Interviewer: The target is a bacterial inosine-5-monophosphate dehydrogenase.

Target sequence: MRVRDVMAGKSRAVHTIDARQTAEDAIVRMTEQQASALIVMDGDMPVGIFTERDVLRCHVAWRDRLFREMPLKEAMTDNLIVAQLDDLVSSAMAMMIKADIRHLPVVRDGRIDGMLTISDLVKHHVGELTAELHYLQEYITDLQDAVHD

Starting minibinder: GPETPPERLARFMRETRERYEAQGGEIALVQVISRKRKEDDDDPDDYEYEFRAYPLEEFEGVERANR

Predicted starting complex, target first:
């Protein structure tokens, strides 16, 4: 199963914000869009990500600064990990667990094409296992009926 | 004209996947590292980008990535 299979079943909406804006602007946008993360953009390239965990980090690290005084260039996580559509879901999940990554932007042709959470990947994986169990149960039932007769 | 940053990322990802697949390996994730070339300049052309790829078994984690 590939990342593209999970993306096919969900919205491709990408929540972004300009790197020149502030942490307050990001918090407002996250609230308005009901998004736990925004990709911070400079032109066509992502330069970072701003998450709910970053809000907490910034608050603790800069207690004397208002969020409206924190440029996103300073507030964001600028060490960005991304996935491709052709990546295996199992590999992406393993890496997210190892690195404690909760948000995984998806790139197509060098551009952001969506974002996944660990929950998205787990839901899809569980759905596939459930379908396999149902198939096997029906197969066993068919064998049992054949043997009975 | 010169290759844009998104074009460089696309090429990096394609070439890296081809290399790992040729060796029977599995590519995991790609890291995008961005650095501002001038700390006081907000021009979009001021960012420099570095790309790294991690096979699953060699990945030891990255500090404060996508949390």
């Amino acid at each position: 199963m590939r990342v593209r299979d999970v993306m096919a079943g969900k919205s491709r909406a990408v929540h972004t914000i300009d790197a020149r804006q502030t942490a307050e602007d990001a918090i407002v946008r996250m609230t308005e869009q009901q998004a736990s993360a925004l990709i911070v953009m400079d032109g066509d390239m992502p330069v970072g990500i701003f998450t709910e965990r970053d809000v907490l980090r910034c608050h603790v690290a800069w207690r004397d600064r208002l969020f409206r005084e924190m440029p996103l260039k300073e507030a964001m996580t600028d060490n960005l990990i991304v996935a491709q559509l052709d990546d295996l879901v199992s590999s992406a999940m393993a890496m997210m667990i190892k690195a404690d990554i909760r948000h995984l932007p998806v790139v197509r042709d060098g551009r952001i094409d969506g974002m996944l959470t660990i929950s998205d990947l787990v839901k899809h994986h569980v759905g596939e296992l459930t379908a396999e169990l149902h198939y096997l149960q029906e197969y066993i039932t068919d064998l049992q009926d054949a043997v009975h007769d | 004209g010169p290759e844009t940053p998104p074009e460089r990322l696309a090429r990096f990802m394609r070439e890296t996947r081809e290399r790992y697949e040729a060796q029977g390996g599995e590519i995991a994730l790609v890291q995008v590292i961005s650095r501002k070339r001038k700390e006081d300049d907000d021009d979009p052309d001021d960012y420099e980008y570095e790309f790294r790829a991690y096979p699953l078994e060699e990945f030891e984690g990255v500090e404060r990535a996508n949390r």

Designer: All structures and binding outcomes here are computed, not measured.

Interviewer: What does changing the binder's Tyr47 to Arg do?

Designer: It is predicted to be harmless but no help, so the starting design stays. Tyrosine, on the second strand, lies against the target's Asp42 and Val47. Arginine only grazes Asp42, forming no salt bridge.

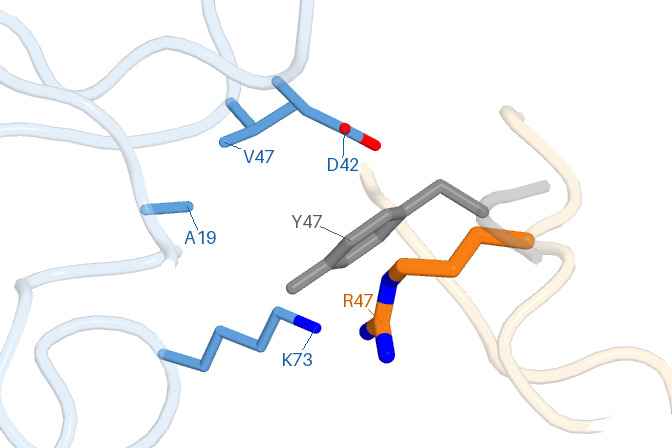
Tyr47 to Arg near the target's Asp42 and Val47, with the old side chain gray, the new one orange and target residues blue. These views use one predicted model apiece and draw its polar contacts as dashes; only those that persist from model to model count as bonds in the text.

Interviewer: And Val32 to Ile?

Designer: That is predicted to bind better, and becomes the best design so far. This first-strand residue keeps its backbone hydrogen bond to the target's Leu80 and now also touches Val82. The extra carbon probably improves hydrophobic packing while preserving a branched shape suited to strands.

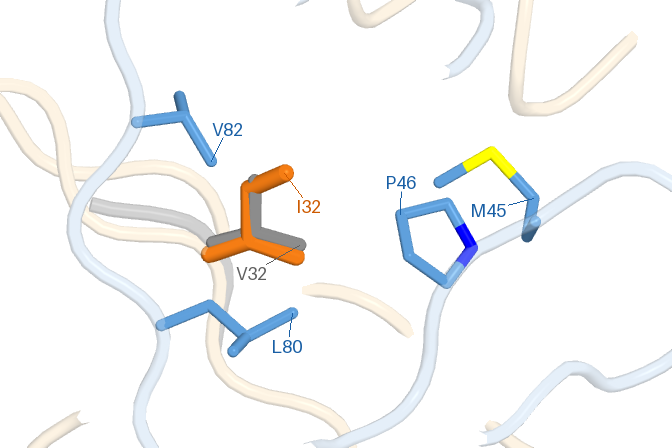
Val32 to Ile beside the target's Leu80 and Val82.

Interviewer: What about Arg17 to Val, Leu29 to Ile and Ile32 to Val together?

Designer: The design is far less likely to bind, by the model, and is dropped. No reliable placement emerges, so the new contacts are unknown. Valine cannot make the salt bridge from Arg17, in the first helix, to the target's Asp87, and the helpful Ile32 is undone, but the blame cannot be apportioned.

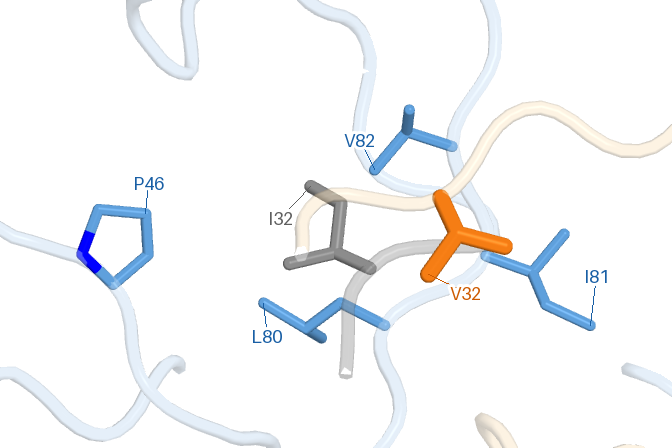
Ile32 to Val near the target's Leu80, Ile81 and Val82.

Interviewer: How does Ala10 to Ser fare?

Designer: The prediction is essentially unchanged, and alanine stays. Both small side chains rest against the target's Asp109 from the first helix, and the hydroxyl adds no hydrogen bond.

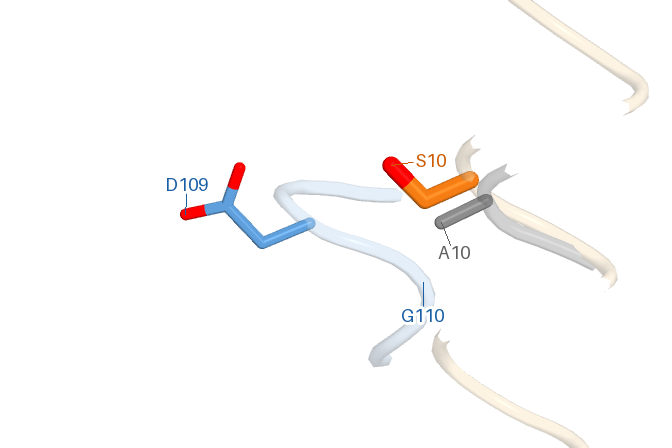
Ala10 to Ser beside the target's Asp109 and Gly110.

Interviewer: Suppose we combine Leu29 to Gly, Tyr49 to Phe and Glu63 to Pro?

Designer: That comes out ahead in the prediction and is now the best design so far. On the first strand, glycine gives up most of leucine's contact with the target's Ile81. On the second, phenylalanine loses a hydrogen bond to the target's Asp42 but still covers hydrophobic Met45 and Val47. Loop position 63 has no lasting contact either way. The binder's Glu26 also gains a salt bridge to the target's Arg2. No one substitution can take the credit.

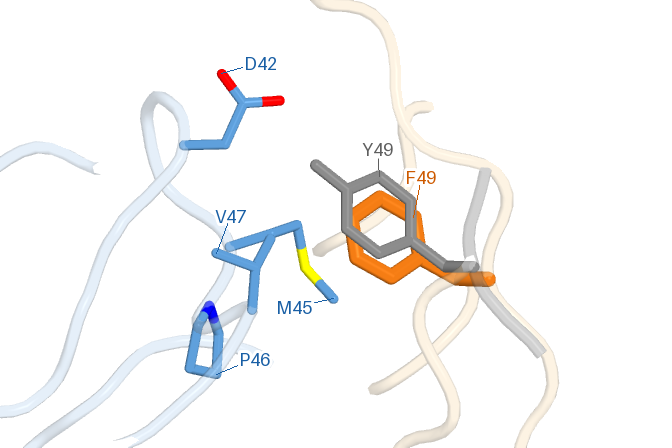
Tyr49 to Phe beside the target's Asp42, Met45 and Val47.

Interviewer: What happens with Arg17 to Ile, Gln31 to Glu and Lys36 to Tyr?

Designer: They are predicted to destabilize the complex greatly, and are discarded. On the first strand, Glu31 adds a hydrogen bond to the target's Asn79, and Tyr36 settles against its Lys73. But Ile17 loses arginine's bonds to the target's Asp87 and the Asp86 backbone, and the binder's Glu26 loses its salt bridge. These losses may outweigh the gains.

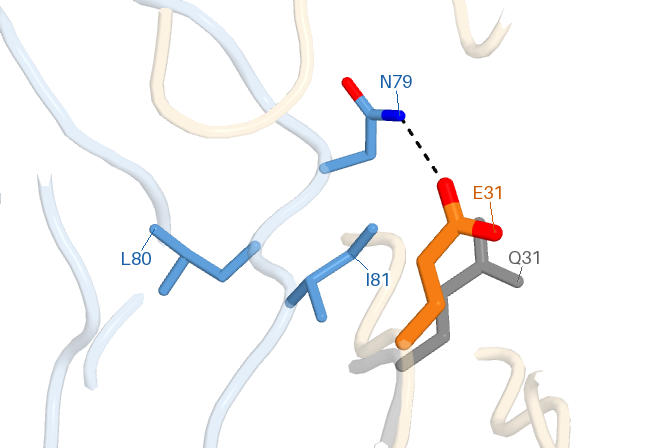
Gln31 to Glu beside the target's Asn79, Leu80 and Ile81.

Interviewer: And Ile32 to Ala, Phe49 to Leu and Arg64 to His?

Designer: This design is predicted to bind worse, and is set aside. Ala32 loses the bond to the target's Leu80 and the contact with Val82. Leu49 keeps phenylalanine's partners, while His64, in the tail, gives up a salt bridge to the target's Asp100. Either loss could matter.

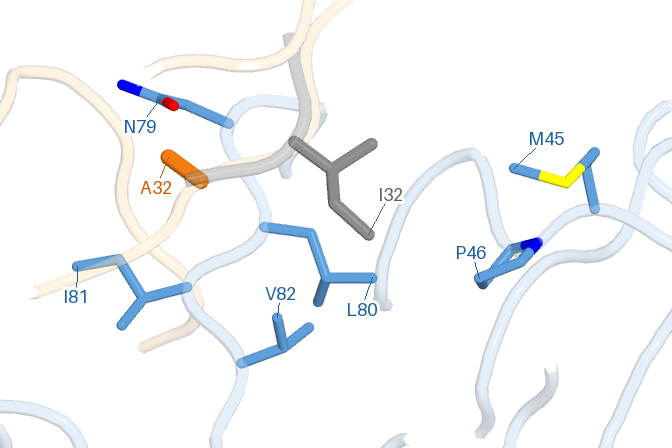
Ile32 to Ala near the target's Leu80 and Val82.

Interviewer: What of Arg17 to Gln, Ile32 to Val and Phe49 to Tyr?

Designer: The combination comes out behind in the prediction and is not kept. Val32 retains isoleucine's contacts, and Tyr49 regains its hydrogen bond to the target's Asp42. Neutral Gln17 loses the salt bridge to the target's Asp87, a plausible cause, although the other two substitutions reverse parts of earlier gains.

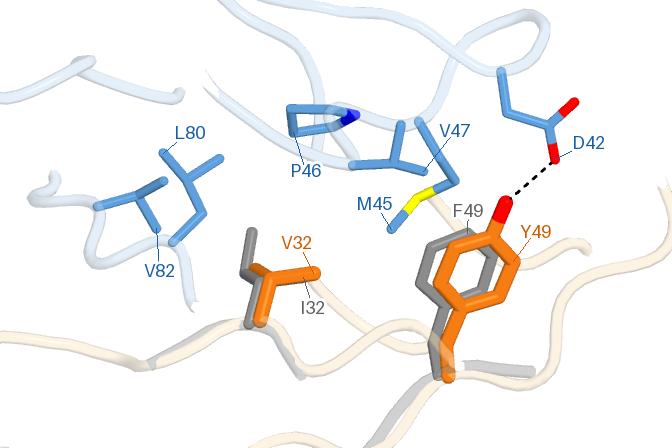
Ile32 to Val and Phe49 to Tyr near the target's Met45, Val47, Leu80 and Val82.

Interviewer: How about Pro6 to Leu?

Designer: It is predicted to be harmful, so proline remains. Leucine keeps the contacts with the target's Asp44, Met45 and Arg111 and adds Gly110, so contacts don't explain the result. Proline's rigidity may suit the start of this helix.

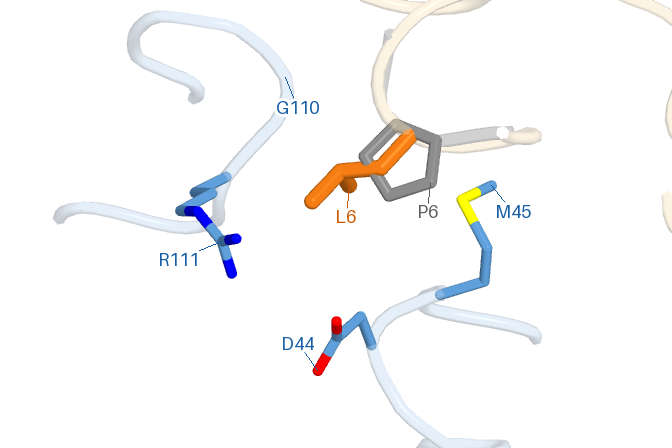
Pro6 to Leu among the target's Asp44, Met45, Gly110 and Arg111.

Interviewer: What does Glu26 to Arg do?

Designer: By the model, it makes binding less likely, and glutamate stays. Both touch the target's Leu88 from a loop, but the salt bridge to its Arg2 disappears. A positive charge probably sits poorly near that arginine.

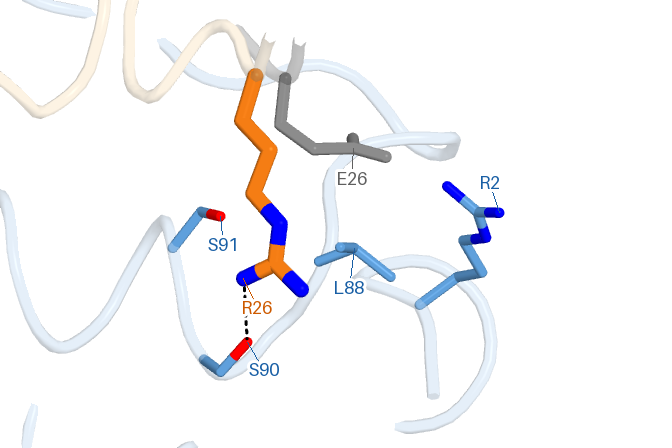
Glu26 to Arg near the target's Arg2 and Leu88.

Interviewer: And Gln31 to Lys, Ile32 to Ala and Tyr47 to Glu?

Designer: Together they are predicted to destabilize the complex, and none is kept. Lys31 only brushes the target's Ile81, Ala32 loses its hold on Leu80 and Val82, and Glu47 leaves Asp42 and Val47. The binder's strands seem to loosen, though no single cause is isolated.

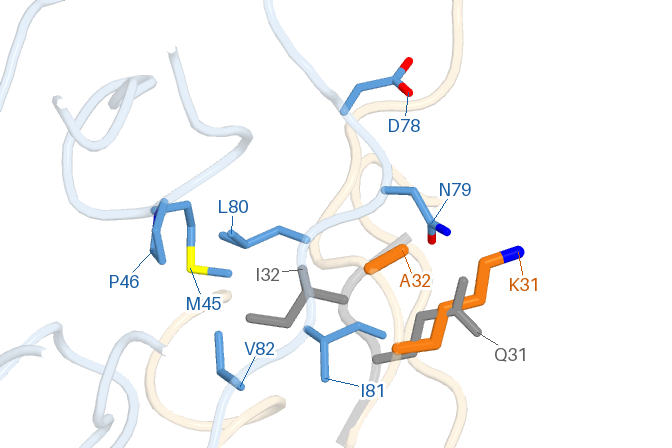
Ile32 to Ala and Gln31 to Lys along the target's Leu80, Ile81 and Val82.

Interviewer: What about Gly29 to Phe?

Designer: Predicted binding is worse, so glycine remains. It hardly meets the target, whereas phenylalanine reaches the target's Ala83, Ser91, Ala92 and Met95. However, the binder's Glu26 loses its contacts with the target's Arg2 and Leu88, and Ala28 loses Ser91. The ring may push these neighbors away.

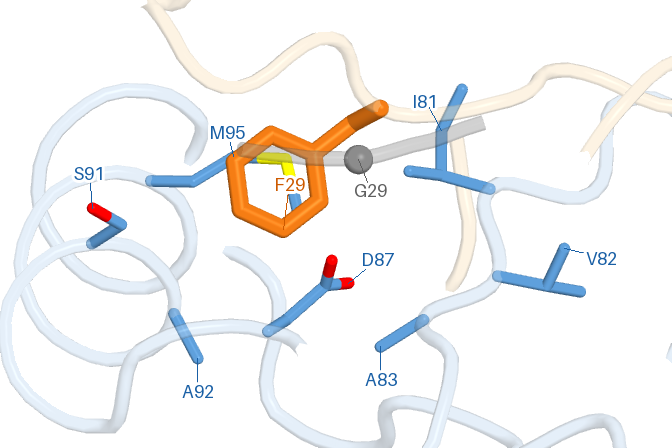
Gly29 to Phe near the target's Ala83, Ser91, Ala92 and Met95.

Interviewer: And Phe59 to Leu?

Designer: This is predicted to be helpful, giving a new best design so far. From its loop, phenylalanine touches only the target's Met95, while leucine also reaches Ala94 and Lys98. The smaller, more flexible side chain probably fits this helix surface more closely.

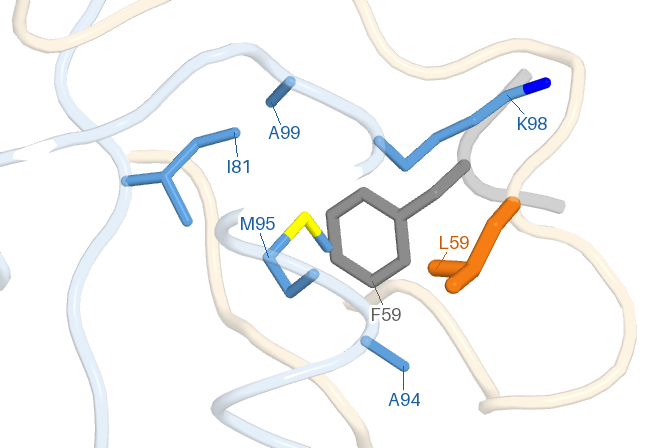
Phe59 to Leu against the target's Ala94, Met95 and Lys98.

Interviewer: How does Ser34 to Arg fare?

Designer: It comes out level in the prediction, and serine stays. This first-strand position trades a hydrogen bond to the backbone of the target's Val47 for a salt bridge to Asp42, while the binder's Tyr47 loses contacts. The changes may cancel.

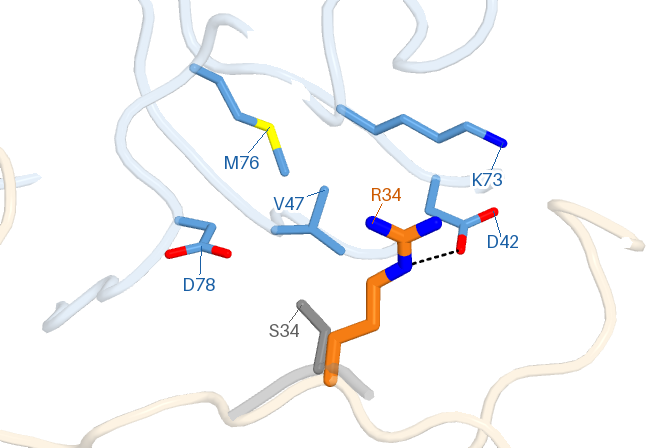
Ser34 to Arg near the target's Asp42 and Val47.

Interviewer: What about Val30 to Leu, Phe49 to Leu and Arg67 to Phe?

Designer: The design is less likely to bind, by the model, and is dropped. Leu30 keeps the backbone bond to the target's Val82 and adds contact with Gln84, while Leu49 loses the target's Val47. Terminal Phe67 swaps a backbone bond to the target's Arg53 for extensive contact around Ile81, Ile101 and His103. Those gains leave the result largely unexplained.

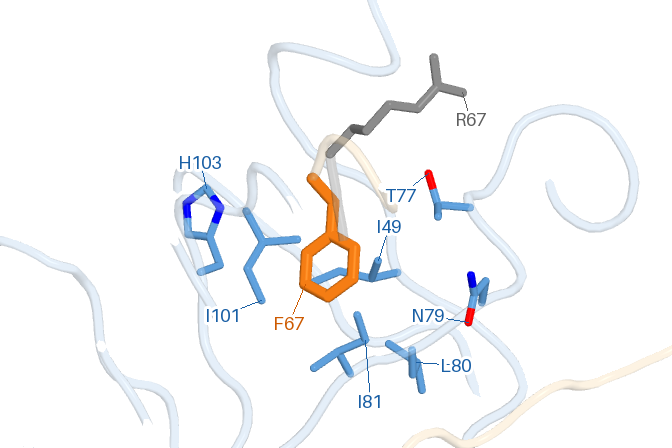
Arg67 to Phe among the target's Leu80, Ile81, Ile101 and His103.

Interviewer: And Val30 to Lys, Asn66 to Asp and Arg67 to Lys?

Designer: They come out behind in the prediction and are not carried forward. Lys30 forms a salt bridge with the target's Asp87, while the binder's Arg17 shifts its own to Asp86. Asp66 loses asparagine's hydrogen bonds to the target's Asn79, Ile81 and His103 and sits near the like-charged Asp100. Lys67 loses the bond to the target's Arg53. A dislodged tail is one plausible cause.

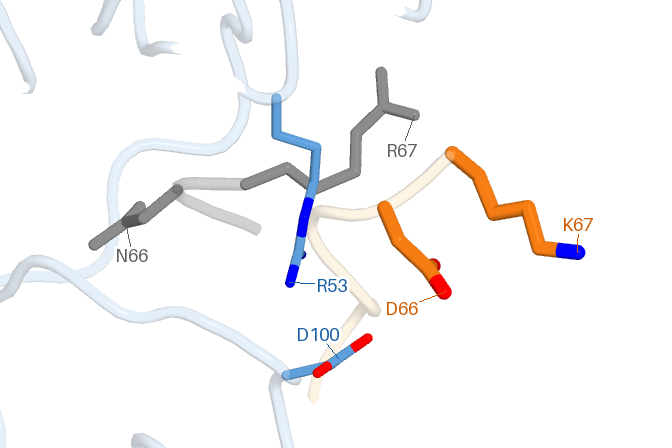
Asn66 to Asp and Arg67 to Lys near the target's Arg53 and Asp100, with the old binder laid onto the new pose.

Interviewer: What happens with Gln31 to Phe?

Designer: It is predicted to bind much worse, so glutamine stays. Glutamine hydrogen-bonds to the target's Asn79 and lies against Ile81. Phenylalanine does neither, and takes over Val30's backbone bond to the target's Val82, while the binder's Ile33 now pairs with Leu80. The strand appears to slip by one residue.

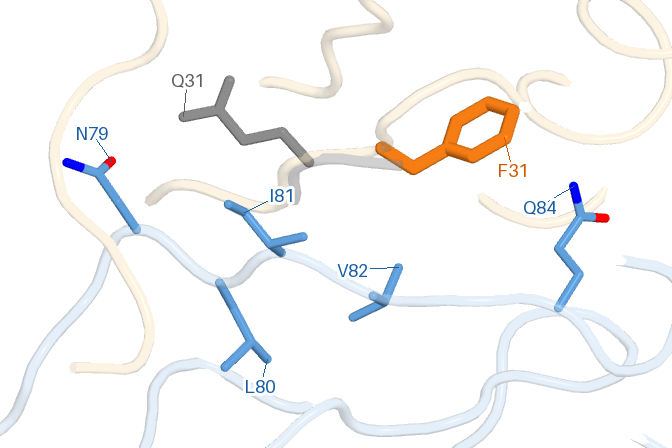
Gln31 to Phe along the target's Asn79, Ile81 and Val82.

Interviewer: Which design is best overall?

Designer: The one carrying Leu29 to Gly, Val32 to Ile, Tyr49 to Phe, Phe59 to Leu and Glu63 to Pro. It is predicted to bind far better than the start, with a confidently modelled interface.

Final sequence: GPETPPERLARFMRETRERYEAQGGEIAGVQIISRKRKEDDDDPDDYEFEFRAYPLEELEGVPRANR

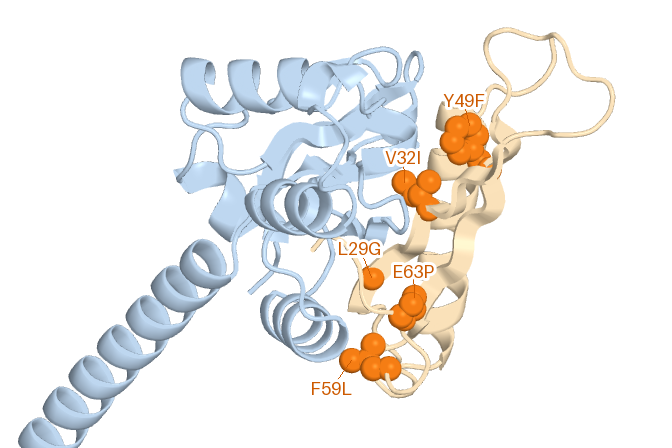
The final complex, with the target pale blue, the binder pale orange and side chains that differ from the start as orange spheres.

Interviewer: What does this target want from a binder?

Designer: The predictions favor a strand paired with the target's Leu80 and Val82 through binder positions 32 and 30, with isoleucine at 32 and polar glutamine at 31. They favor leucine at 59 against the target's Met95 helix, glutamate at 26 facing its Arg2, and proline at 6.

Less certainly, since these changed only in groups, they favor arginine at 17 facing the target's Asp87, an aromatic ring at 49 over its Met45 and Val47, and asparagine at 66 anchoring the tail.

They disfavor phenylalanine at 29 or 31, a positive charge at 26 and, tentatively, alanine at 32. Added contacts are no guarantee of better predicted binding, especially when existing ones are displaced.